# Walking through binder design against a Flavobacteriaceae DUF3828 domain-containing protein

The target is a DUF3828 domain-containing protein from Flavobacteriaceae, and the binder is a small single-chain minibinder.

Target sequence: MRNTLKIFGLILICFCACKNPKENTDSFTKTKQTETVESKIAILRNTEYNNWLEKNYGFKSWNPTDKDLNLVQEILDKAIDDKEFDFLKKPIKESIESYYRQYVPYVNKNGERLVEINAFCEILENPPSPENGINEWTKMDWHKEYVMVEDGGPCYWRITINIDTMEFKDLMVNGVA

Starting binder sequence, the first working design: MKVFFLFKSGGKRFRLAIRKENGKLKFDFFEAGSKKEIPLSEKELKEALKRIKKRFRFFFLSE

Structure prediction before any mutation:
Amino acid sequence: MRNTLKIFGLILICFCACKNPKENTDSFTKTKQTETVESKIAILRNTEYNNWLEKNYGFKSWNPTDKDLNLVQEILDKAIDDKEFDFLKKPIKESIESYYRQYVPYVNKNGERLVEINAFCEILENPPSPENGINEWTKMDWHKEYVMVEDGGPCYWRITINIDTMEFKDLMVNGVA
Amino acid sequence: MKVFFLFKSGGKRFRLAIRKENGKLKFDFFEAGSKKEIPLSEKELKEALKRIKKRFRFFFLSE
């Protein structure tokens, strides 16, 4: 009886340490799920670029739902299947998730809902600006500013998606200097 | 707002950032990772601006 109780007491202590794994398991599960796709897509709805599109063309920003974003992906998959990305050395189908992608939603003159995708394979660093007291290279805040890059090659590309017509247009890729 | 110009020369990578501040164009020219600013001539800047003028109308027409 008492030797059995000592064994159960040791097992219960080990089991109490295992009971706390629920918190560890939950944390582990939550941590894994938060490292996914959303960290590489930024939706730009209220940037200087959005304001310029509205001021110069009347192209107002709009707020895509998850369903709308699924349509964007479906049309993008069509562009991939139609071999529009054959200018890339690596298959875009296998590598598209490695690109940072800015989605710029706007409504055109016909009332159609568009999403411009501005893509880049790396987050650029701002050089020092000593006159502004900035003495280090700093990552660009690509969640707040439309990324404008000349040259840099196939790391930098863009495409426009129309979710009302289910069409794409204006696929462009940067050159090399 | 700013435009980045990326290029390679002599096995080195360079970064030109052209930015707009208070209606004035400013620039920062560096070798990648360097803290030593490289001077850029007026001619070279005009050439860089000419190359991006059509493509980045937003940058030039924004106010």

Every structure and every effect on binding described here was computed, not measured.

## Trial 1: p.Val3Ala/p.Arg51His

Val3, in the binder's first strand, rested against the target's Met148. Arg51, in the first helix, formed salt bridges with the target's Glu150 and Asp151. With p.Val3Ala/p.Arg51His made in this binder, predicted binding to the target went down, so the working design stayed as it was. Ala3 still touched Met148, but His51 left the two acids and lay against the target's Phe8 as the whole pose shifted. Histidine is less reliably charged than arginine, so the lost charge pairing may have contributed, though the two mutations were not separated.

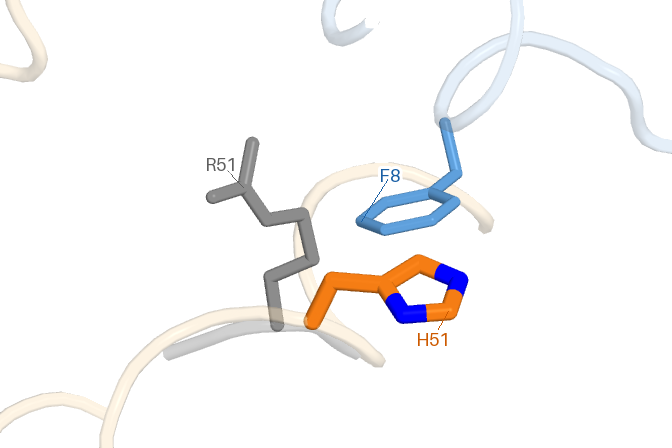
Close-up of p.Arg51His with the target's Phe8, showing the old side chain in gray, the new one in orange and the target in blue. The close-ups each come from a single predicted structure, whose polar contacts are dashed; the text goes by what most predictions agree on, which may be fewer bonds.

## Trial 2: p.Phe5Leu/p.Phe59Leu

Phe5, in the first strand, lay against the target's Glu150, while Phe59, in the second helix, only grazed Met148. In silico, p.Phe5Leu/p.Phe59Leu should not have altered affinity for the target appreciably, and the working design was kept. Leu5 still covered Glu150, and Leu59 had no steady contact. The pose shifted, and Arg15 gained a salt bridge with the target's Glu122 while leaving Trp137. Leucine is smaller than phenylalanine but still hydrophobic, which may be why position 5 accepted it.

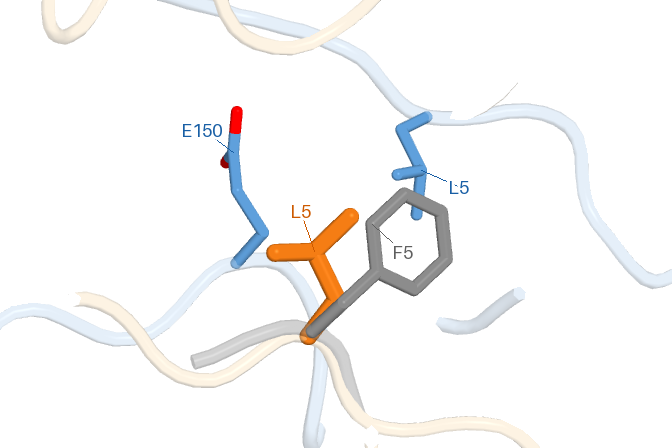
Close-up of p.Phe5Leu with the target's Leu5 and Glu150.

## Trial 3: p.Glu21His/p.Lys35Arg

Glu21, in the second strand, hydrogen-bonded to the target's Asn132 but sat close to Glu131, another negative charge. Lys35, in a loop, formed a salt bridge with the target's Glu136. Against the target, the p.Glu21His/p.Lys35Arg form was predicted to perform better than the running best, and it became the working design. His21 kept the bond to Asn132 and lay against Glu131. Arg35 paired with Glu125 instead and covered part of Trp137. Relief of the repulsion at Glu131 is one plausible reason, but Arg35's new contacts could equally have helped.

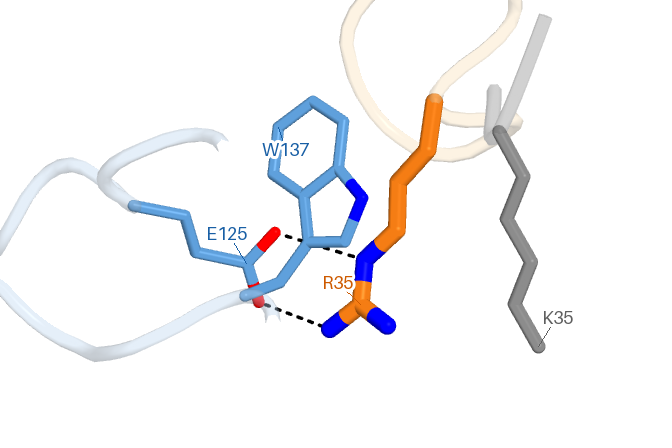
Close-up of p.Lys35Arg with the target's Glu125 and Trp137.

## Trial 4: p.Leu16Gly/p.Arg35Lys

Leu16, in the second strand, had no steady contact with the target. Arg35 held its salt bridge with Glu125 and its place against Trp137. The p.Leu16Gly/p.Arg35Lys pair was predicted to weaken binding to the target, and the working design did not change. Gly16 made no contact either, while Lys35 merely brushed Pro128, Asn135, Glu136 and Trp137. Losing the charge pairing with Glu125 fits the decline, although the loss of leucine's bulk at position 16 may also have mattered.

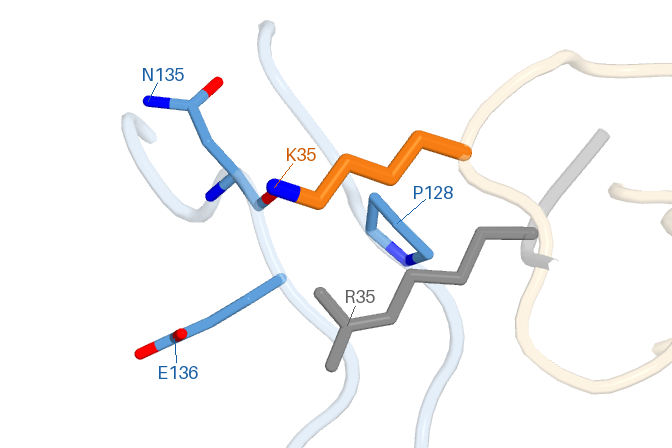
Close-up of p.Arg35Lys with the target's Pro128, Asn135 and Glu136.

## Trial 5: p.Arg19Phe/p.Arg51Lys

Arg19, in the second strand, lay against the target's Ser129 and formed a salt bridge with Glu131. Arg51 again paired with Glu150 and Asp151. With p.Arg19Phe/p.Arg51Lys made, predicted binding went down, and the mutations were not carried forward. Phe19 found no steady contact. Lys51 still touched Glu150 but kept a salt bridge only with Asp151. Phenylalanine has no charge to offer Glu131, so weaker charge pairing at both positions is a reasonable inference; their shares cannot be divided.

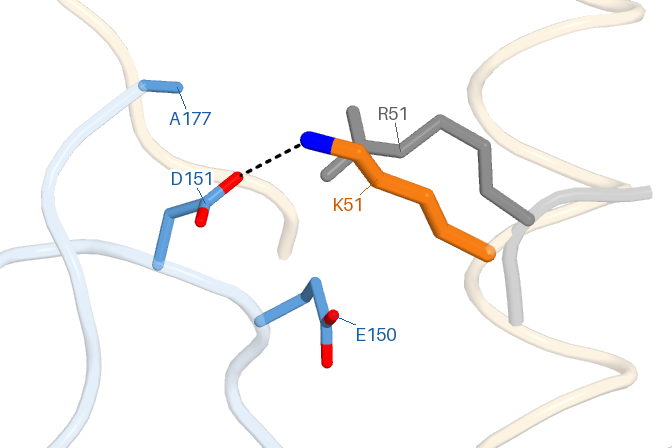
Close-up of p.Arg51Lys with the target's Glu150, Asp151 and Ala177.

## Trial 6: p.Phe4Tyr/p.Arg35Asp

Phe4, in the first strand, covered the target's Leu124, Glu125 and Met140, while its backbone paired with that of Met148 and Glu150. Arg35 paired with Glu125 and lay against Trp137. In silico, p.Phe4Tyr/p.Arg35Asp should have lowered affinity for the target by a large margin, so the working design stood. Tyr4 kept the backbone pairing and gained a hydrogen bond to Asn126. Asp35 only skimmed Pro127, Pro128 and Trp137. Putting a negative charge where a positive one had faced Glu125 probably hurt, but this trial does not clear Tyr4 of blame.

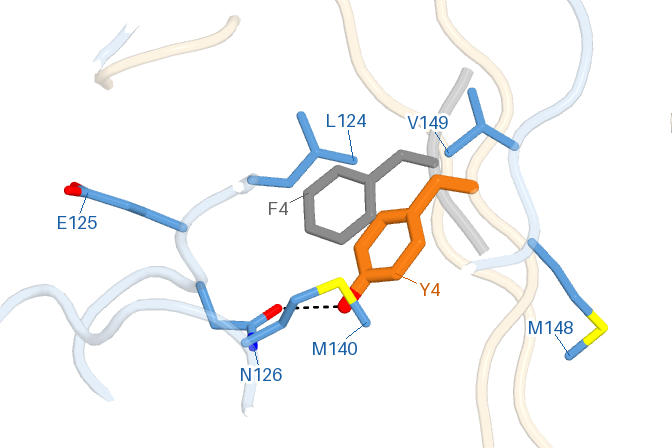
Close-up of p.Phe4Tyr with the target's Leu124, Glu125, Asn126, Met140, Met148 and Val149.

## Trial 7: p.Ile38Phe/p.Ile52His

Ile38, in a loop, had no steady target contact, and Ile52, in the first helix, lay against Glu150. Against the target, the p.Ile38Phe/p.Ile52His form was predicted to perform worse than the running best, which was retained. Phe38 still made no contact. His52 gained a hydrogen bond to Glu150, yet the neighboring Arg51 lost its salt bridges with Glu150 and Asp151. One new polar contact may not have repaid the loss of those charge pairs.

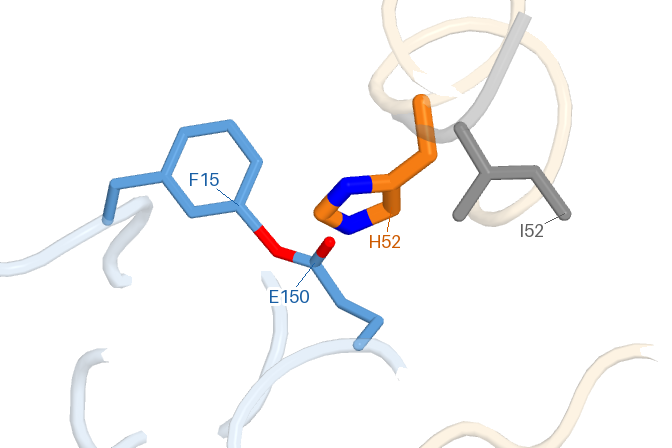
Close-up of p.Ile52His with the target's Phe15 and Glu150.

## Trial 8: p.Leu40Gln/p.Arg51Asn

Leu40, in a loop, did not contact the target steadily. Arg51 paired with Glu150 and Asp151. The p.Leu40Gln/p.Arg51Asn pair was predicted to weaken binding to the target, leaving the working design in place. Gln40 remained without contact, and Asn51 lost every steady one. Arg55 also gave up its salt bridge with Glu150. Asparagine is shorter and uncharged, so it could not replace arginine's pairing with the acids, which may explain at least part of the drop.

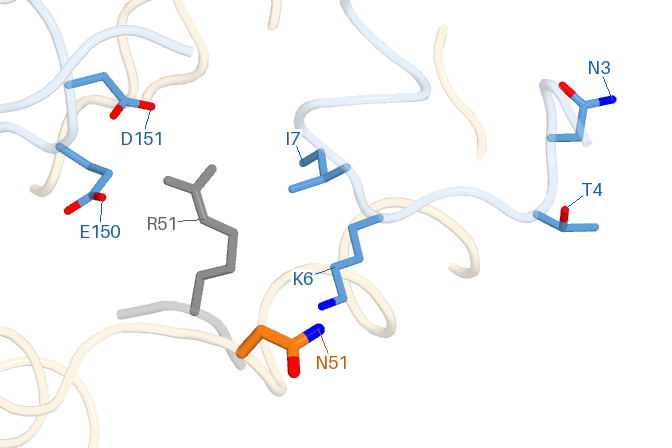
Close-up of p.Arg51Asn with the target's Asn3, Thr4, Lys6, Ile7, Glu150 and Asp151.

## Trial 9: p.Arg15Trp/p.Glu37Met

Arg15, in the second strand, formed a salt bridge with the target's Glu122 and lay against Leu124. Glu37, in a loop, had no steady contact. With p.Arg15Trp/p.Glu37Met made, predicted binding went down, and the working design remained. Trp15 covered Leu124, Val149 and Tyr156, while Met37 reached Trp137. But the binder's Leu6 lost its own contacts with Val149 and Tyr156. Bulky Trp15 may simply have taken over surface that Leu6 already covered, at the price of the charge pair with Glu122.

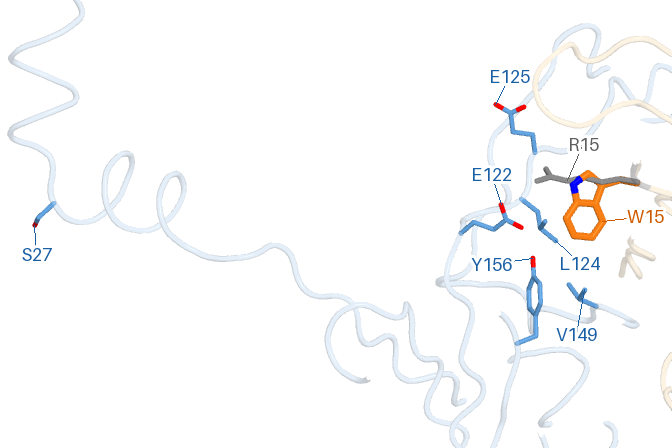
Close-up of p.Arg15Trp with the target's Ser27, Glu122, Leu124, Glu125, Val149 and Tyr156.

## Trial 10: p.Phe5Tyr/p.Lys26Tyr

Phe5 lay against the target's Glu150, and Lys26, in the third strand, against Glu131. In silico, p.Phe5Tyr/p.Lys26Tyr should not have altered affinity for the target much, and the working design was kept. Tyr5 covered Glu150 and reached Asp151 as well, and Tyr26 stayed on Glu131. Tyrosine preserves the aromatic ring at position 5, which plausibly explains why little changed there.

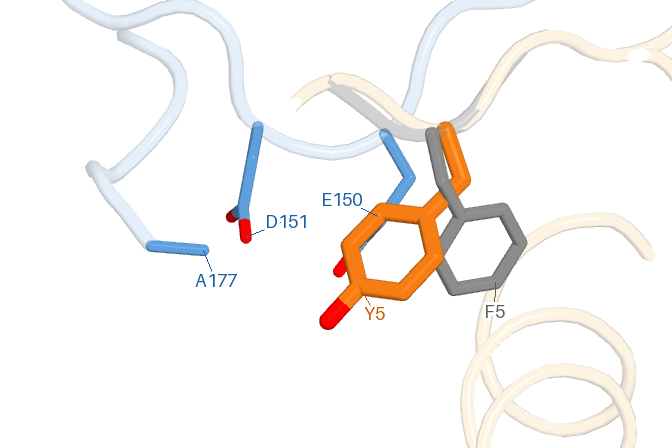
Close-up of p.Phe5Tyr with the target's Glu150, Asp151 and Ala177.

## Trial 11: p.Phe7Leu/p.Leu40Ile

Phe7, in the first strand, just brushed the target's Ala177, and Leu40 had no steady contact. Against the target, the p.Phe7Leu/p.Leu40Ile form was predicted to perform on a par with the running best, so nothing was carried forward. Leu7 brushed Ala177 in the same way, and Ile40 stayed clear of the target. Both replacements were hydrophobic, and neither position had much contact to lose.

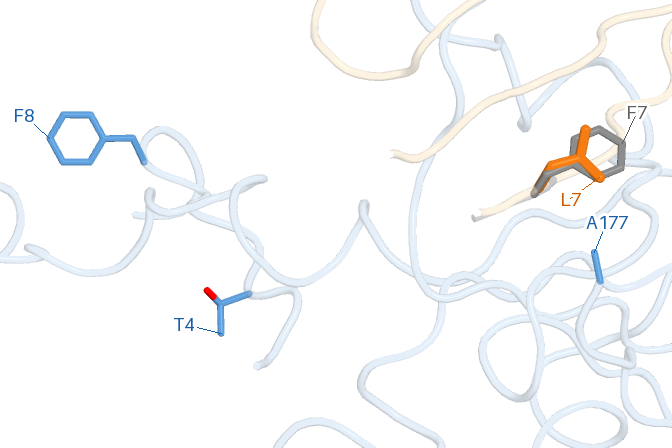
Close-up of p.Phe7Leu with the target's Thr4, Phe8 and Ala177.

## Trial 12: p.Phe7Leu/p.Arg13Glu

Phe7 again skimmed Ala177, and Arg13, in the second strand, came only lightly near the target's Glu122. The p.Phe7Leu/p.Arg13Glu pair was predicted to leave binding to the target about unchanged, and the working design stayed. Leu7 behaved as before. Glu13 placed a second negative charge near Glu122, which would normally be unfavorable. The contacts do not explain why no clear penalty appeared.

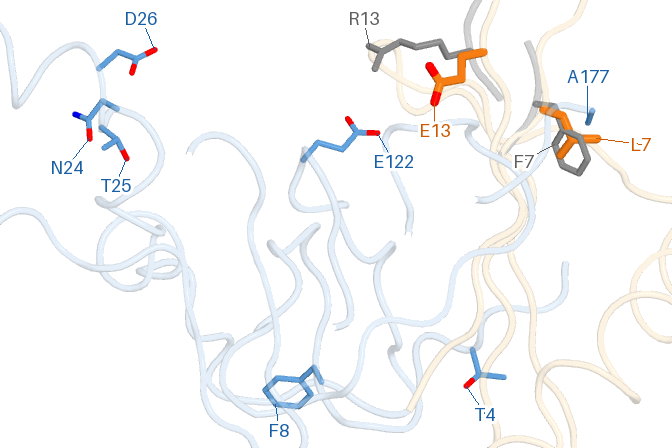
Close-up of p.Arg13Glu and p.Phe7Leu with the target's Thr4, Phe8, Asn24, Thr25, Asp26, Glu122 and Ala177.

## Trial 13: p.Lys26Thr/p.Glu37Phe

Lys26 lay against the target's Glu131, and Glu37 had no steady contact. With p.Lys26Thr/p.Glu37Phe made, predicted binding went up, and this version became the working design. Thr26 only grazed Glu131, while Phe37 settled against Pro127 and Trp137. As the pose shifted, Arg19 exchanged its salt bridge with Glu131 for a hydrogen bond to the backbone of Pro127. Phe37's new aromatic and hydrophobic contact is the likeliest contributor, though Thr26 was never tested apart from it.

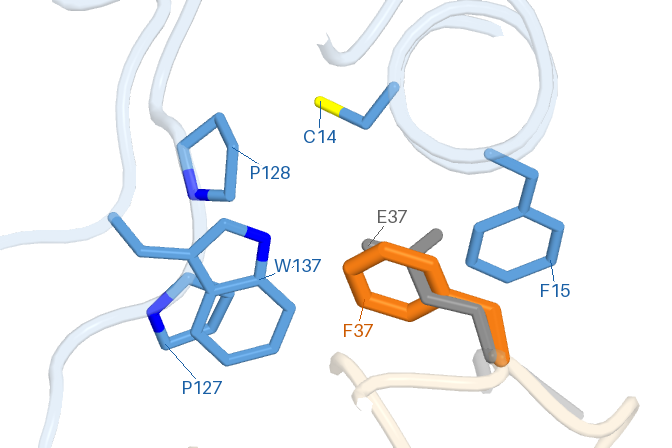
Close-up of p.Glu37Phe with the target's Cys14, Phe15, Pro127, Pro128 and Trp137.

## Trial 14: p.Asp28Leu/p.Phe30Tyr

Asp28 and Phe30, both in the third strand, lay against the target's Pro127, and Phe30 also covered Trp137. In silico, p.Asp28Leu/p.Phe30Tyr should have lowered affinity for the target, and the working design was retained. Leu28 and Tyr30 kept the same partners as the residues they replaced. Arg19 moved back to Ser129 and Glu131, leaving Pro127. These contacts do not clearly account for the loss.

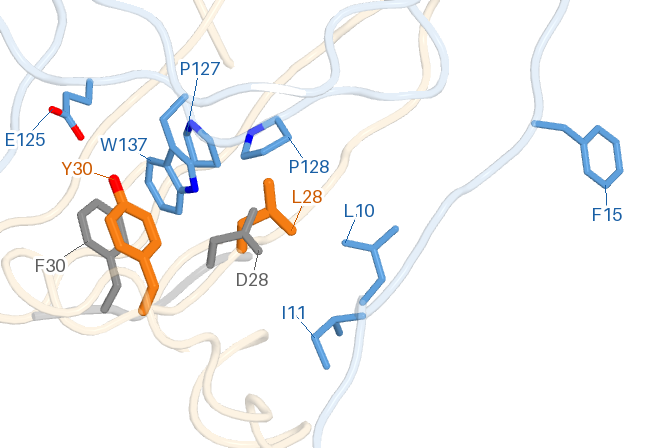
Close-up of p.Phe30Tyr and p.Asp28Leu with the target's Leu10, Ile11, Phe15, Glu125, Pro127, Pro128 and Trp137.

## Trial 15: p.Phe30Tyr/p.Arg57Pro

Phe30 covered Pro127 and Trp137, and Arg57, in the second helix, lay against the target's Trp52. Against the target, the p.Phe30Tyr/p.Arg57Pro form was predicted to perform on a par with the running best, which was kept. Tyr30 held both of its partners, while Pro57 had no steady contact. The pose shifted, and Arg55 gained a hydrogen bond to Asn174. Tyrosine's ring may be an adequate stand-in for phenylalanine at position 30.

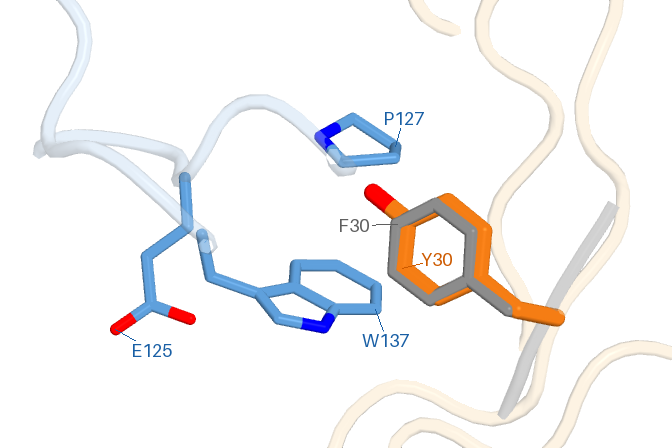
Close-up of p.Phe30Tyr with the target's Glu125, Pro127 and Trp137.

## Trial 16: p.Phe5Asn/p.Arg55Tyr

Phe5 lay against Glu150, and Arg55, in the first helix, formed a salt bridge with that same acid. The p.Phe5Asn/p.Arg55Tyr pair was predicted to weaken binding to the target severely, so the working design stayed. Asn5 barely reached Leu124 and Val149. Tyr55 hydrogen-bonded to Glu150 and lay against Met148. The binder now sat in a different pose, so single contacts are hard to interpret, but a small polar residue at position 5 and a lost charge pair at 55 both fit the decline.

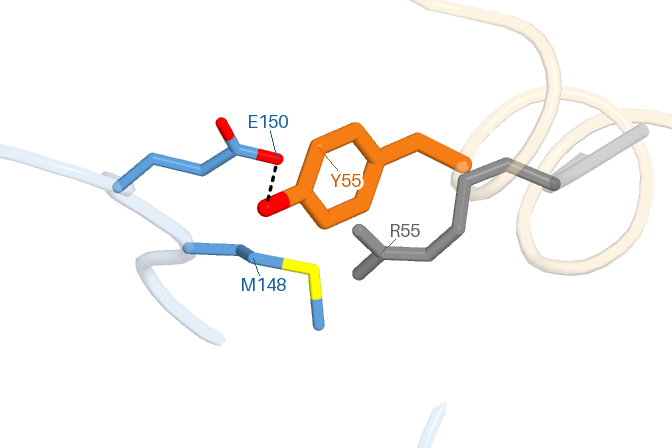
Close-up of p.Arg55Tyr with the target's Met148 and Glu150.

## Trial 17: p.Phe5Glu/p.Phe37Met

Phe5 lay against Glu150, and Phe37 against Pro127 and Trp137. With p.Phe5Glu/p.Phe37Met made, predicted binding went down sharply, and the working design was unchanged. Met37 kept both partners, but Glu5 brought a negative charge close to Glu150. Phe4 also lost Met140, and Leu6 lost Leu124. Charge repulsion at position 5 is the likelier main cause, though the loss of the ring at 37 may have added to it.

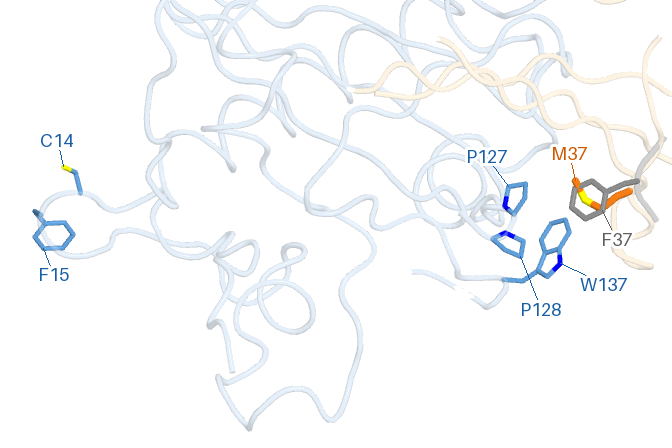
Close-up of p.Phe37Met with the target's Cys14, Phe15, Pro127, Pro128 and Trp137.

## Trial 18: p.Phe56Met/p.Phe58Leu

Phe56, in a loop, covered the target's Met148, Val149 and Glu150. Phe58, in the second helix, covered Glu48, Tyr49, Trp52 and Met148. In silico, p.Phe56Met/p.Phe58Leu should have lowered affinity for the target, and the working design stood. Met56 gave up Val149, and Leu58 kept only Trp52, to which its backbone also hydrogen-bonded. Phe59 moved onto Tyr49 and Trp52. Losing two aromatic rings probably left this hydrophobic patch less well covered.

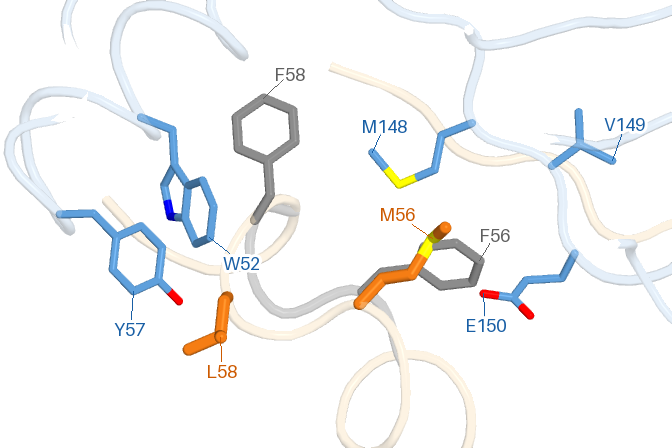
Close-up of p.Phe58Leu and p.Phe56Met with the target's Trp52, Tyr57, Met148, Val149 and Glu150.

## Trial 19: p.Arg19Asn/p.Arg51Trp

Arg19's side chain hydrogen-bonded to the backbone of Pro127 and Pro128, and Arg51 paired with Glu150 and Asp151. Against the target, the p.Arg19Asn/p.Arg51Trp form was predicted to perform far worse than the running best, and it was set aside. Asn19 only skimmed Asn132, and Trp51 lay against Glu150 without any charge to pair with it. The loss of both arginines' polar contacts fits the large drop, but neither can be singled out.

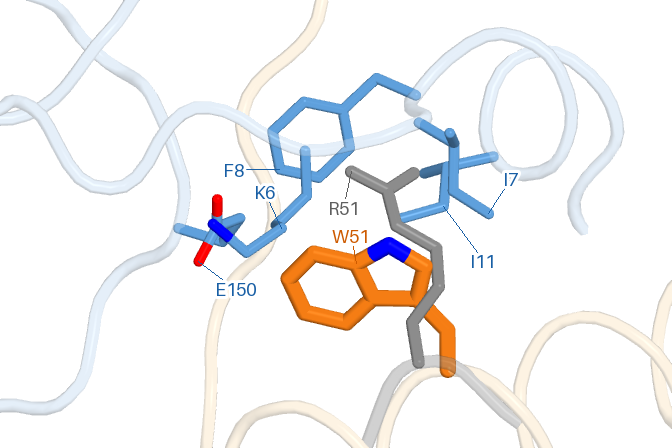
Close-up of p.Arg51Trp with the target's Lys6, Ile7, Phe8, Ile11 and Glu150.

## The final design

The overall best was the working design from Trial 13, which carries p.Glu21His/p.Lys26Thr/p.Lys35Arg/p.Glu37Phe relative to the start. It was predicted to bind far better than the starting binder; whether it binds at all is unknown.

Final binder sequence: MKVFFLFKSGGKRFRLAIRKHNGKLTFDFFEAGSRKFIPLSEKELKEALKRIKKRFRFFFLSE

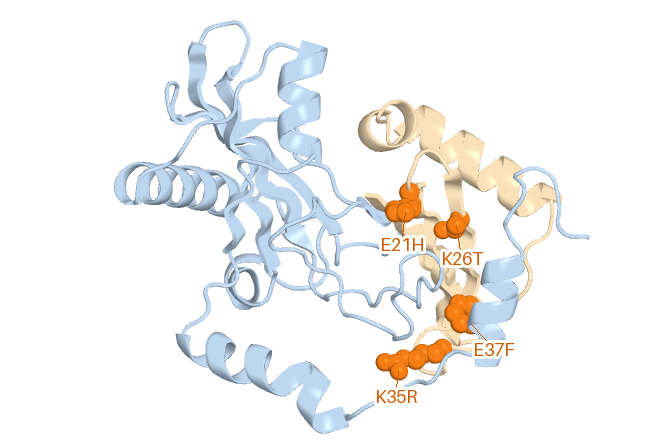
The whole final complex, with the target in pale blue, the binder in pale orange and the side chains that differ from the start as orange spheres.

## What this target wants from a binder

The predictions favor a first strand that pairs with the target's Met148 and Glu150 while keeping a bulky hydrophobic residue at position 5. Leucine and tyrosine were tolerated there, whereas asparagine and glutamate each came with large predicted losses. Near the target's Pro127 and Trp137, they favor aromatic side chains at 30 and 37. Tyrosine looked acceptable at 30 in one of its two trials, and both methionine trials at 37 fared worse, though always beside another mutation.

The target's acids favor positive charge opposite them. Arginine looks best at 51, facing Glu150 and Asp151: histidine, lysine, asparagine and tryptophan all accompanied losses, again never alone. Arginine also looks best at 35, near Glu125, where lysine and aspartate coincided with declines. The arginines at 15, 19 and 55 appear worth keeping on thinner evidence, as do the phenylalanines at 56 and 58, which cover the patch around Trp52 and Met148.

What the predictions advise against is negative charge beside Glu150 or Glu125, and small or polar replacements for the hydrophobic residue at 5. Positions with little contact, such as 7, 13 and 40, were more forgiving, but not without limit: glutamine at 40 appeared in a losing pair. Because mutations always came in pairs, each of these lessons is a lead to test singly, not a settled rule.